User: The target is the bacterial coenzyme Q-binding protein COQ10 START domain-containing protein.

Target sequence: MHKTNSIIMQAPKMAIFETAANLELWPKILPHYRYIHYLDRSPNCNVVVMAAKRSGIPISWTSEQVIDAEKVEIRFHHLKAFTKGMRVVWTFHDTPGGIRVEIMHDLQFRMKFLAPIADMIIGGFFIHNIANKTLRCMKAYVEARANKVAA

Starting binder sequence: NEDEDESEEERERRRRLRARLARLFLRLLDHEDFEEMFRDFLRRHRRARRAFRRILRRLEEEDGDDADSKSEEDLEAMLRFFEKFERYMAQ

Predicted starting complex, target first:
């Protein structure tokens, strides 16, 4: 499974990066996130339970989050359960229209015979929808803050 | 609306089927023994193997991972298949 979601945000790159890295903010600005619970916390490497929903269906996962300020990247690795080993990378690219924020999800399902069904349900139904909504809601938040500062 | 291929009732049924399938699939995946029992289920049930192969063929033919694009019939077939597997796991 390999999925990429992106959106253009018209806000300073570092403001977007800091917002995306701050998982405590996510349930407050992302209505599809139910909660964030830190299991281990440090300035740039956290172990966190992340819980979201789609169509009333709750899902949760446990990830290691690495905040890489030098590369301006945020990386997640799923630590447990069916999606263990999933790699998630947020990247931030300058473009003429603003900052292109990209979320890449990559997982090689261990049970290859089930992969087409898992791709449809995990990748298509859950990941694609949740990641797109995350990008849309985060765009609205950071752009509103950017406009307020400029005024 | 002359151009509408599908009524709102049909769209709602497909939405409910997709949600049921997703919920069932997640529930099954939470079982520690899922992979072993799934292989055993297919080994023991010839009709299940045939249904599973048909489902996989349909998914590959449609050239898309988008659950929202699957027909009602394909969703029902997947749901029936995994419901049978769920009953097998409960034995």
């Amino acid at each position: 499974m390999h999925k990429t979601n992106s959106i253009i945000m018209q806000a300073p790159k570092m403001a977007i990066f800091e917002t995306a890295a701050n998982l405590e903010l996510w349930p407050k600005i992302l209505p599809h996130y139910r909660y964030i619970h830190y299991l281990d916390r440090s300035p740039n490497c956290n172990v966190v339970v992340m819980a979201a929903k789609r169509s009333g269906i709750p899902i949760s996962w446990t990830s290691e989050q690495v905040i890489d300020a030098e590369k301006v990247e945020i990386r997640f690795h799923h630590l447990k359960a069916f999606t263990k080993g999933m790699r998630v990378v947020w990247t931030f690219h300058d473009t003429p229209g603003g900052i292109r924020v990209e979320i890449m999800h990559d997982l090689q399902f261990r049970m290859k015979f089930l992969a087409p069904i898992a791709d449809m349900i995990i990748g298509g139904f859950f990941i694609h929808n949740i990641a797109n909504k995350t990008l849309r809601c985060m765009k609205a938040y950071v752009e509103a803050r950017a406009n307020k500062v400029a005024a | 609306n002359e151009d509408e291929d599908e009524s709102e009732e049909e769209r709602e049924r497909r939405r409910r089927l997709r949600a049921r399938l997703a919920r069932l699939f997640l529930r099954l995946l939470d079982h520690e023994d899922f992979e072993e029992m799934f292989r055993d289920f297919l080994r023991r049930h010839r009709r299940a193997r045939r249904a599973f192969r048909r489902i996989l063929r349909r998914l590959e033919e449609e050239d898309g991972d988008d659950a929202d694009s699957k027909s009602e019939e394909d969703l029902e077939a997947m749901l029936r298949f995994f419901e049978k597997f769920e009953r097998y796991m409960a034995q």

Model: All structures and outcomes here are computational predictions, with no binding measurements behind them.

User: The binder's Met78, in helix 4, rests against the target's Met120. How does phenylalanine in its place affect binding?

Model: Negatively, the prediction says. The ring still meets Met120, but the binder's Phe25 loses the target's Leu114. Flexible methionine may fit here better than a rigid ring.

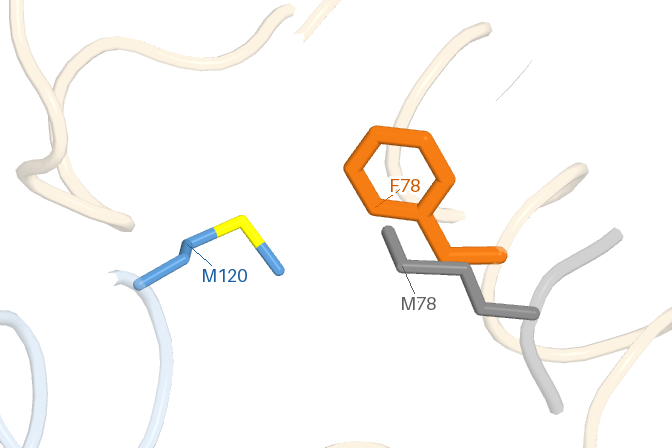
Phenylalanine in place of Met78 beside the target's Met120, with the old side chain gray, the new one orange and target residues blue. Each close-up shows one of several predicted models, with close polar atoms joined by dashes; only those that persist from model to model count as bonds in the text.

User: Would serine in place of Ala90, a helix 4 residue with no steady target contact, give me a better binder?

Model: No, a predicted equivalent. Serine also stays clear of the target, which probably explains the tolerance. Elsewhere, the binder's Asp65 gains a backbone hydrogen bond to the target's Lys3, without evident benefit.

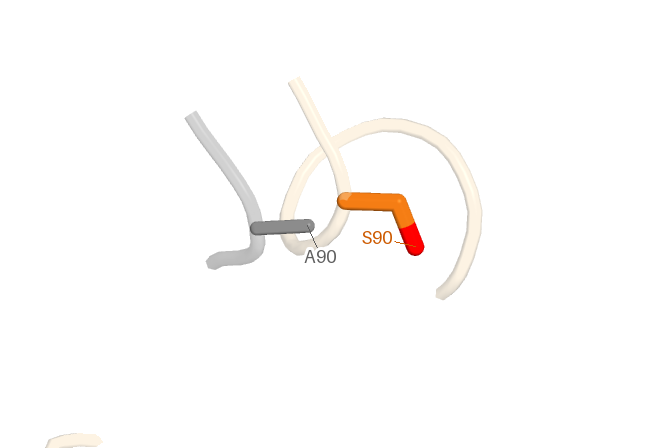
Serine in place of Ala90, with no target residue close enough to draw.

User: In helix 3, Phe52 lies against the target's Phe113, Leu114 and Ile117. Which way does binding move with aspartate there?

Model: Sharply downward, as modelled. Aspartate makes no steady contact, and the binder's Phe25 and Phe34 lose some of theirs. A short, charged side chain probably cannot cover this greasy patch.

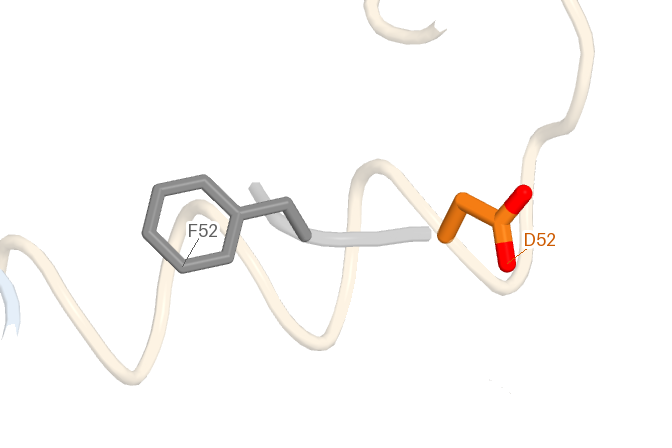
Aspartate in place of Phe52, with the old binder laid onto the new pose and no target residue near enough to draw.

User: What is the impact of methionine in place of Arg23, which touches the target's Ile57 from helix 1?

Model: Negative, by the prediction. Methionine keeps that contact, and the binder's Leu26 gains the target's Phe82, so the contacts don't explain the decline.

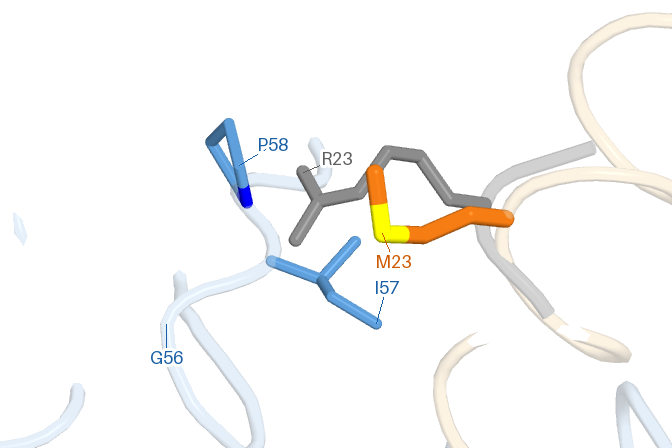
Methionine in place of Arg23, near the target's Gly56, Ile57 and Pro58.

User: Leu21, also in helix 1, sits against the target's Ile121. Would ordering serine there get me a better binder?

Model: No, expect a worse one. Serine only grazes Ile121 and is probably too small and polar to shield it from water.

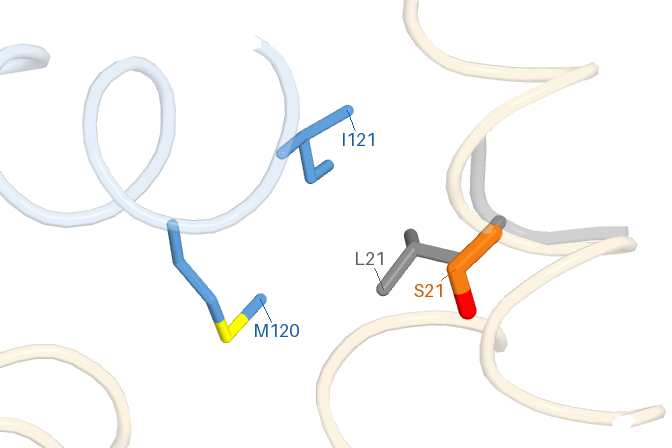
Serine in place of Leu21, near the target's Met120 and Ile121.

User: In which direction does binding go with leucine in place of Phe38, which meets the target's Phe113 and Leu114 from helix 2?

Model: Upward: predicted binding improves, and this becomes the best design so far. Leucine keeps both partners, while the binder's Ala67 gains the target's Met120 and its Phe25 loses the target's Ile117. A smaller hydrophobic side chain may let the helices settle more comfortably.

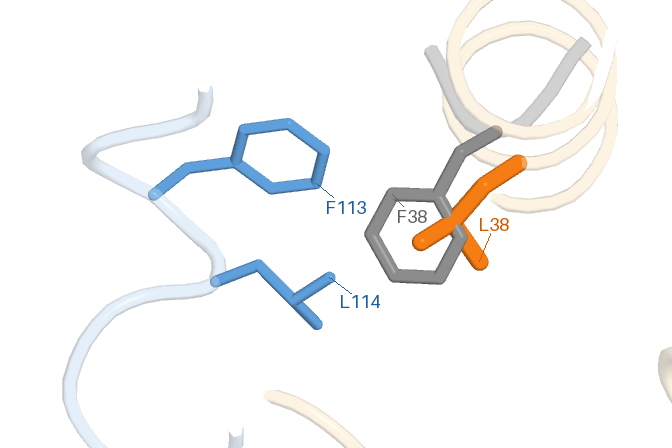
Leucine in place of Phe38, beside the target's Phe113 and Leu114.

User: Keeping Leu38, how would you rate tyrosine in place of Arg23, tryptophan in place of Phe25 and glycine in place of Asp66? Arg23 touches the target's Ile57, Phe25 its Leu114, Ala118, Ile121 and Ile122, and Asp66, in a loop, nothing steadily.

Model: The predicted effect is negative. Tyrosine keeps Ile57, and glycine makes no contact. Tryptophan adds the target's Phe109 and Ile117 but loses Ile122, so its bulk may shift the fit. Losing arginine could matter too, as with methionine.

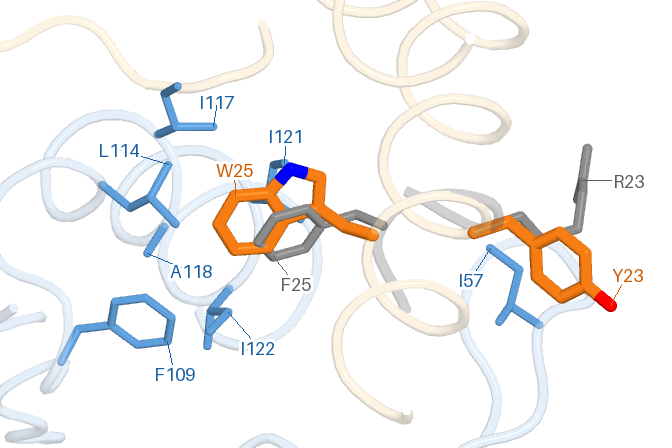
Tryptophan in place of Phe25 and tyrosine in place of Arg23, with target residues including Ile57, Phe109, Ile117 and Ile122.

User: Would I get a better binder with arginine in place of Phe25, methionine in place of Leu29 and phenylalanine in place of Leu59? Phe25 has that same hydrophobic patch, Leu29 touches the target's Phe82, and Leu59 its Pro116 and Ile117.

Model: No, a far worse one is predicted, with no reliable binding position. Burying arginine's charge among hydrophobic residues is a plausible cause, though this step cannot separate the replacements.

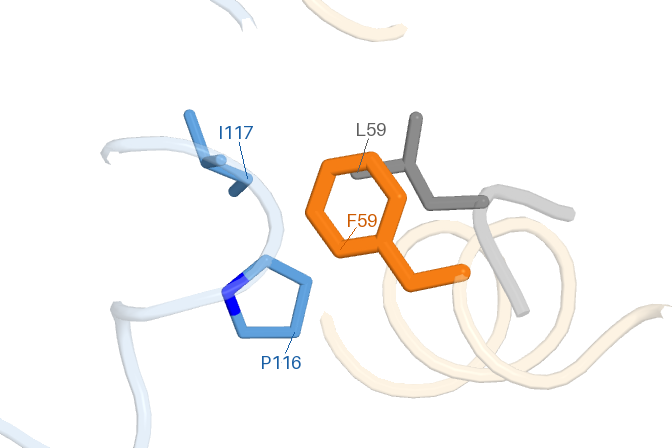
Phenylalanine in place of Leu59 near the target's Pro116 and Ile117, with the variant laid onto the earlier design's pose.

User: Ala22, in helix 1, contacts the target's Phe125 and Phe126. Which way does glycine there move binding?

Model: Neither way appreciably, as computed, so alanine stays. Glycine just brushes those rings and the target's Ile57 and Ile121. Alanine's methyl group apparently contributes little.

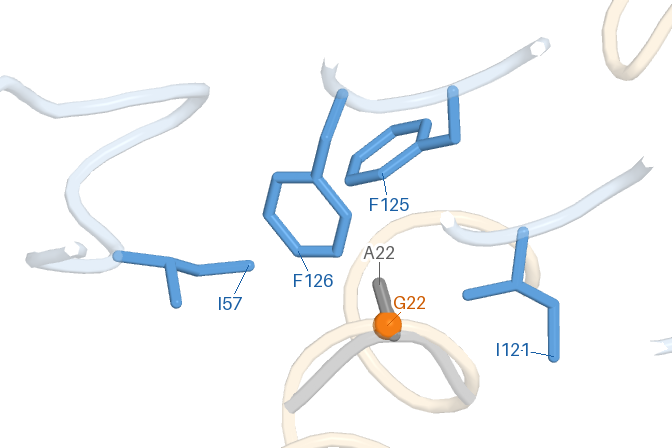
Glycine in place of Ala22, near the target's Ile57, Ile121, Phe125 and Phe126.

User: What is the effect of tyrosine in place of Leu26, glycine in place of Ala67 and leucine in place of the binder's Phe82? Leu26 touches the target's Phe126, Ala67 its Met120 and Phe125, and Phe82 its Ile117.

Model: Strongly negative in the prediction, which finds no dependable docking arrangement. Tyrosine may crowd its site while the smaller replacements remove packing, but none can be blamed individually.

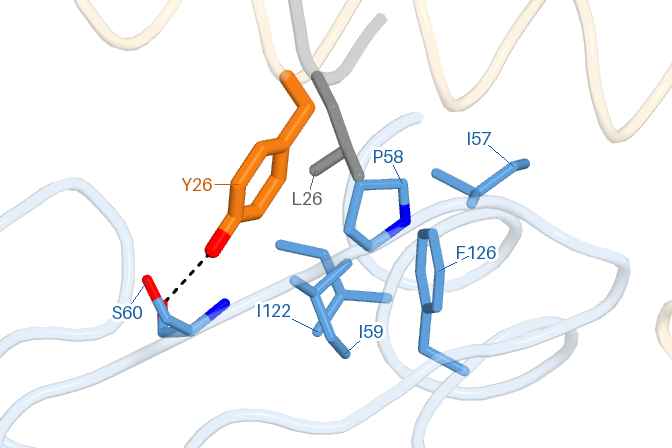
Tyrosine in place of Leu26, near the target's Ile57, Ile59, Ile122 and Phe126.

User: Would glycine in place of Ala22, isoleucine in place of Arg23 and phenylalanine in place of Leu42 be an upgrade? Ala22 contacts the target's Phe125 and Phe126, Arg23 its Ile57, and Leu42, in helix 2, its Phe113.

Model: No, predicted binding is much worse, and the binder's placement becomes uncertain. Glycine alone is tolerated, so suspicion falls on the other replacements or the combination. Branched isoleucine beside glycine could weaken helix 1.

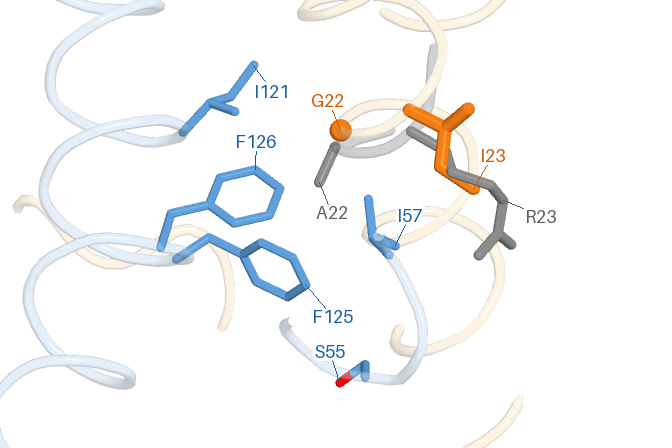
Glycine in place of Ala22 and isoleucine in place of Arg23, near the target's Ser55, Ile57, Phe125 and Phe126.

User: Where does binding go with isoleucine in place of Leu59, lysine in place of Asp65 and serine in place of Asp66? Leu59 touches the target's Pro116 and Ile117, the loop residue Asp65 its Asp119, and Asp66 nothing steadily.

Model: It stays about level in the prediction, so nothing is carried forward. Isoleucine keeps both partners, while lysine and serine have no lasting contact. Preserved hydrophobic packing may be enough here.

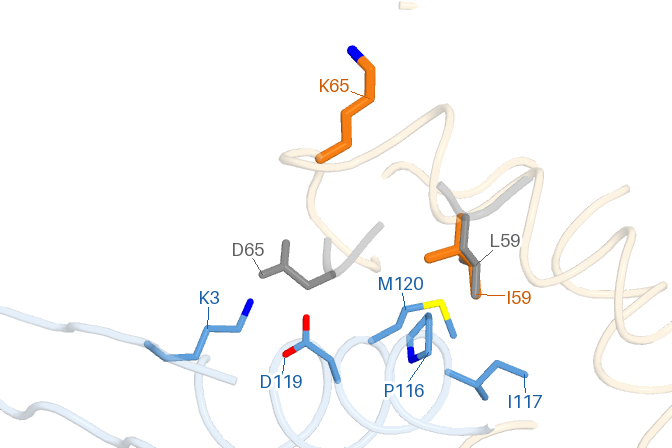
Isoleucine in place of Leu59 and lysine in place of Asp65, near the target's Lys3, Pro116, Ile117 and Asp119.

User: How would you describe the impact of arginine in place of Ala19, glycine in place of Ala22 and glutamate in place of Asp68? Ala19 grazes the target's Ile57 and Phe125 from helix 1, Ala22 contacts its Phe125 and Phe126, and Asp68, in the loop, has no steady partner.

Model: Positive, as predicted, and all three join Leu38 in the best design so far. Arginine lies against the target's Ser55 and hydrogen bonds to its backbone. Glycine makes only faint contacts, and glutamate no steady ones. The binder's Leu26 gains the target's Ile59, its Leu59 gains Met120, and its Asp65 packs against Lys3. Since glycine alone changes little, arginine's reach is a plausible explanation, though it is never tested separately.

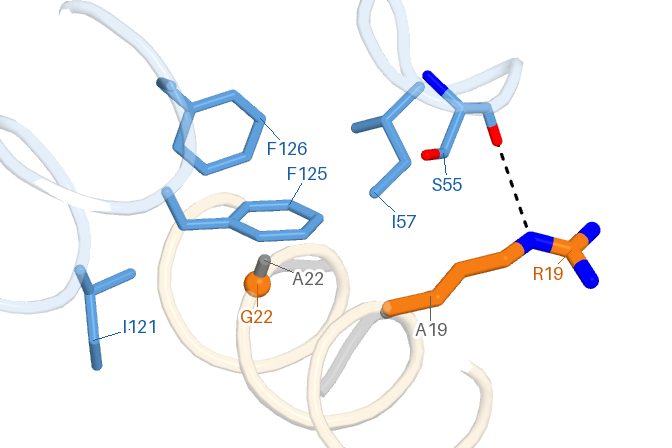
Glycine in place of Ala22 and arginine in place of Ala19, near the target's Ser55, Ile57, Phe125 and Phe126.

User: From that design, would lysine in place of both Leu56 and Asp65, with arginine in place of Glu76, improve predicted binding? Leu56, in helix 3, touches the target's Pro116 and Ile117. Asp65 touches its Asp119 and now holds its Lys3 by a salt bridge and backbone hydrogen bond. Glu76, in helix 4, has no steady partner.

Model: No, worse binding is expected. Lys56 keeps leucine's partners and hydrogen bonds to the backbone of the target's Phe113, but Lys65 and Arg76 hold nothing. Losing the Lys3 pairing may cost more now that it is established, and charge at position 56 may also hurt.

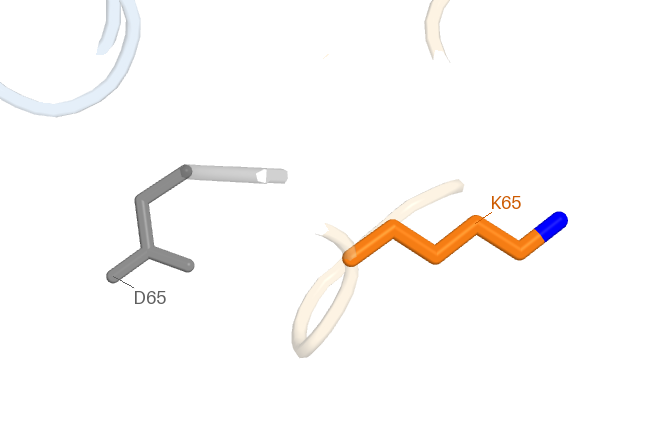
Lysine in place of Asp65, with the old binder laid onto the new pose and no target residue within drawing range.

User: Which way does binding move with proline in place of Arg46, lysine in place of Leu56 and leucine in place of Ala67? Arg46, in helix 3, makes no steady contact, Leu56 touches the target's Pro116 and Ile117, and Ala67 its Met120, Gly124 and Phe125.

Model: Steeply downward in the prediction. Lys56 bonds to the target's Phe113 backbone but loses leucine's packing. Leu67 trades the target's Gly124 for Ile121, and the binder's Asp65 releases Lys3, suggesting that extra bulk displaces the loop. Proline stays off the target but could disturb its helix.

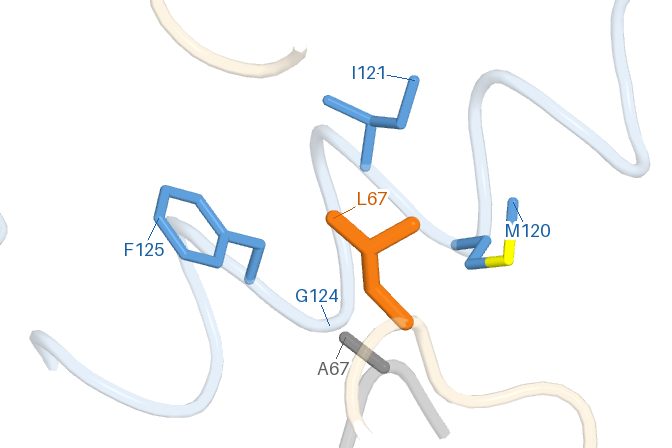
Leucine in place of Ala67, near the target's Met120, Ile121, Gly124 and Phe125.

User: What is the impact of glutamate in place of Asp30, with lysine in place of both Leu56 and Asp65? Asp30, in helix 1, has no steady partner, Leu56 touches the target's Pro116 and Ile117, and Asp65 its Lys3 and Asp119.

Model: Heavily negative, as modelled. Glu30 and Lys65 make no steady contact. Lys56 keeps Ile117 and bonds to the target's Phe113 backbone, but loses Pro116. That bond apparently cannot offset the losses. The contacts don't fully explain why this falls further than the earlier step with both lysines.

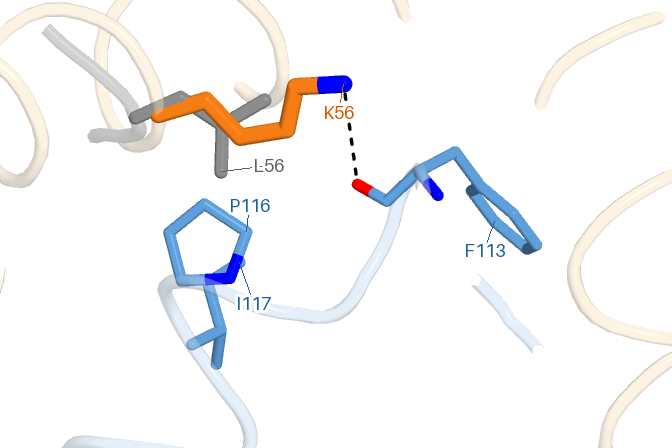
Lysine in place of Leu56, near the target's Phe113, Pro116 and Ile117.

User: Leu59 now touches the target's Pro116, Ile117 and Met120. Would isoleucine there, alone, give me a better binder?

Model: No, a worse one is predicted. Isoleucine misses Met120, and the binder's Leu26 loses the target's Ile59. The earlier design lacked both contacts, which may be why it tolerated isoleucine alongside other replacements.

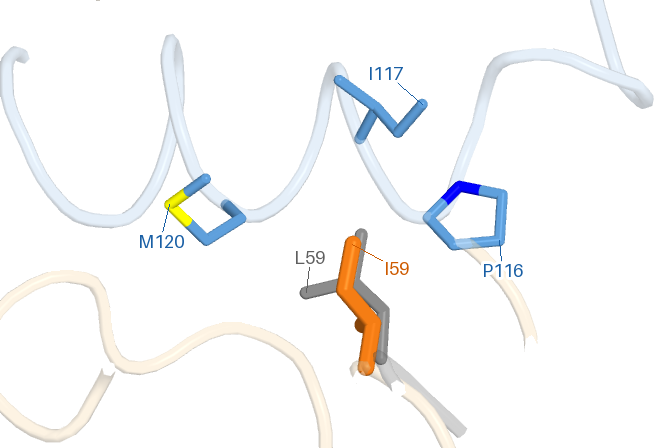
Isoleucine in place of Leu59, beside the target's Pro116, Ile117 and Met120.

User: In which direction does binding go with histidine in place of Glu62, serine in place of Asp66 and leucine in place of Ala67, all in the loop? Glu62 has no steady partner, Asp66 grazes the target's Lys3, and Ala67 contacts its Met120, Gly124 and Phe125.

Model: Far downward, as computed. Histidine holds nothing, serine brushes Met120, and leucine loses Gly124. The binder's Arg18, Leu26 and Phe34 also lose contacts, despite gains elsewhere. Both steps with Leu67 fare badly, hinting at limited room, though neither isolates it.

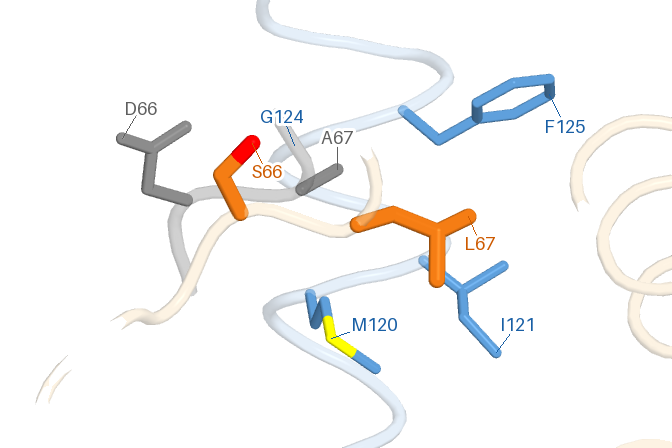
Leucine in place of Ala67 and serine in place of Asp66, near the target's Met120, Ile121, Gly124 and Phe125.

User: Which design comes out best overall?

Model: The one with arginine in place of Ala19, glycine in place of Ala22, leucine in place of Phe38 and glutamate in place of Asp68. Its predicted binding is better than that of the starting design, with a confidently modelled interface.

Final sequence: NEDEDESEEERERRRRLRRRLGRLFLRLLDHEDFEEMLRDFLRRHRRARRAFRRILRRLEEEDGDDAESKSEEDLEAMLRFFEKFERYMAQ

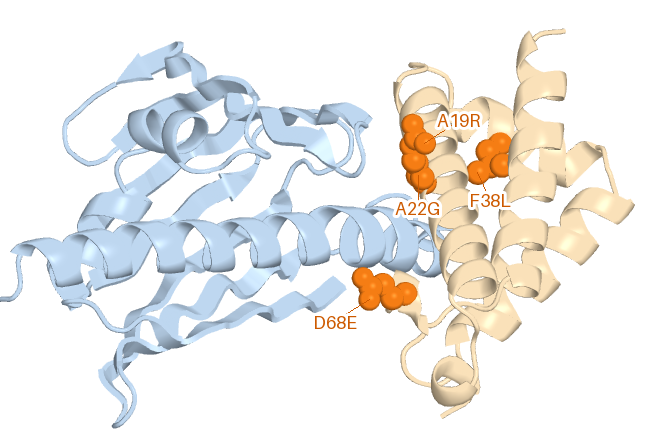
The final complex, with the target pale blue, the binder pale orange and side chains that differ from the start as orange spheres.

User: What does this target want from a binder?

Model: The predictions favor well-fitted hydrophobic cover for the target's helical stretch from Phe113 to Phe126. On the binder, that means Phe25 and Phe52, leucines at 21, 38 and 59, probably at 26 and 56 too, and flexible Met78. Bigger is not always better: leucine beats phenylalanine at 38, and positions 22 and 67 appear to suit small residues.

Around that core, the favored design keeps binder Arg19 reaching the target's Ser55 backbone, Arg23 against its Ile57, and Asp65 paired with its Lys3. The predictions argue against charged or small polar residues at the hydrophobic positions and against replacing Arg23 and, less certainly, against bulk at 67.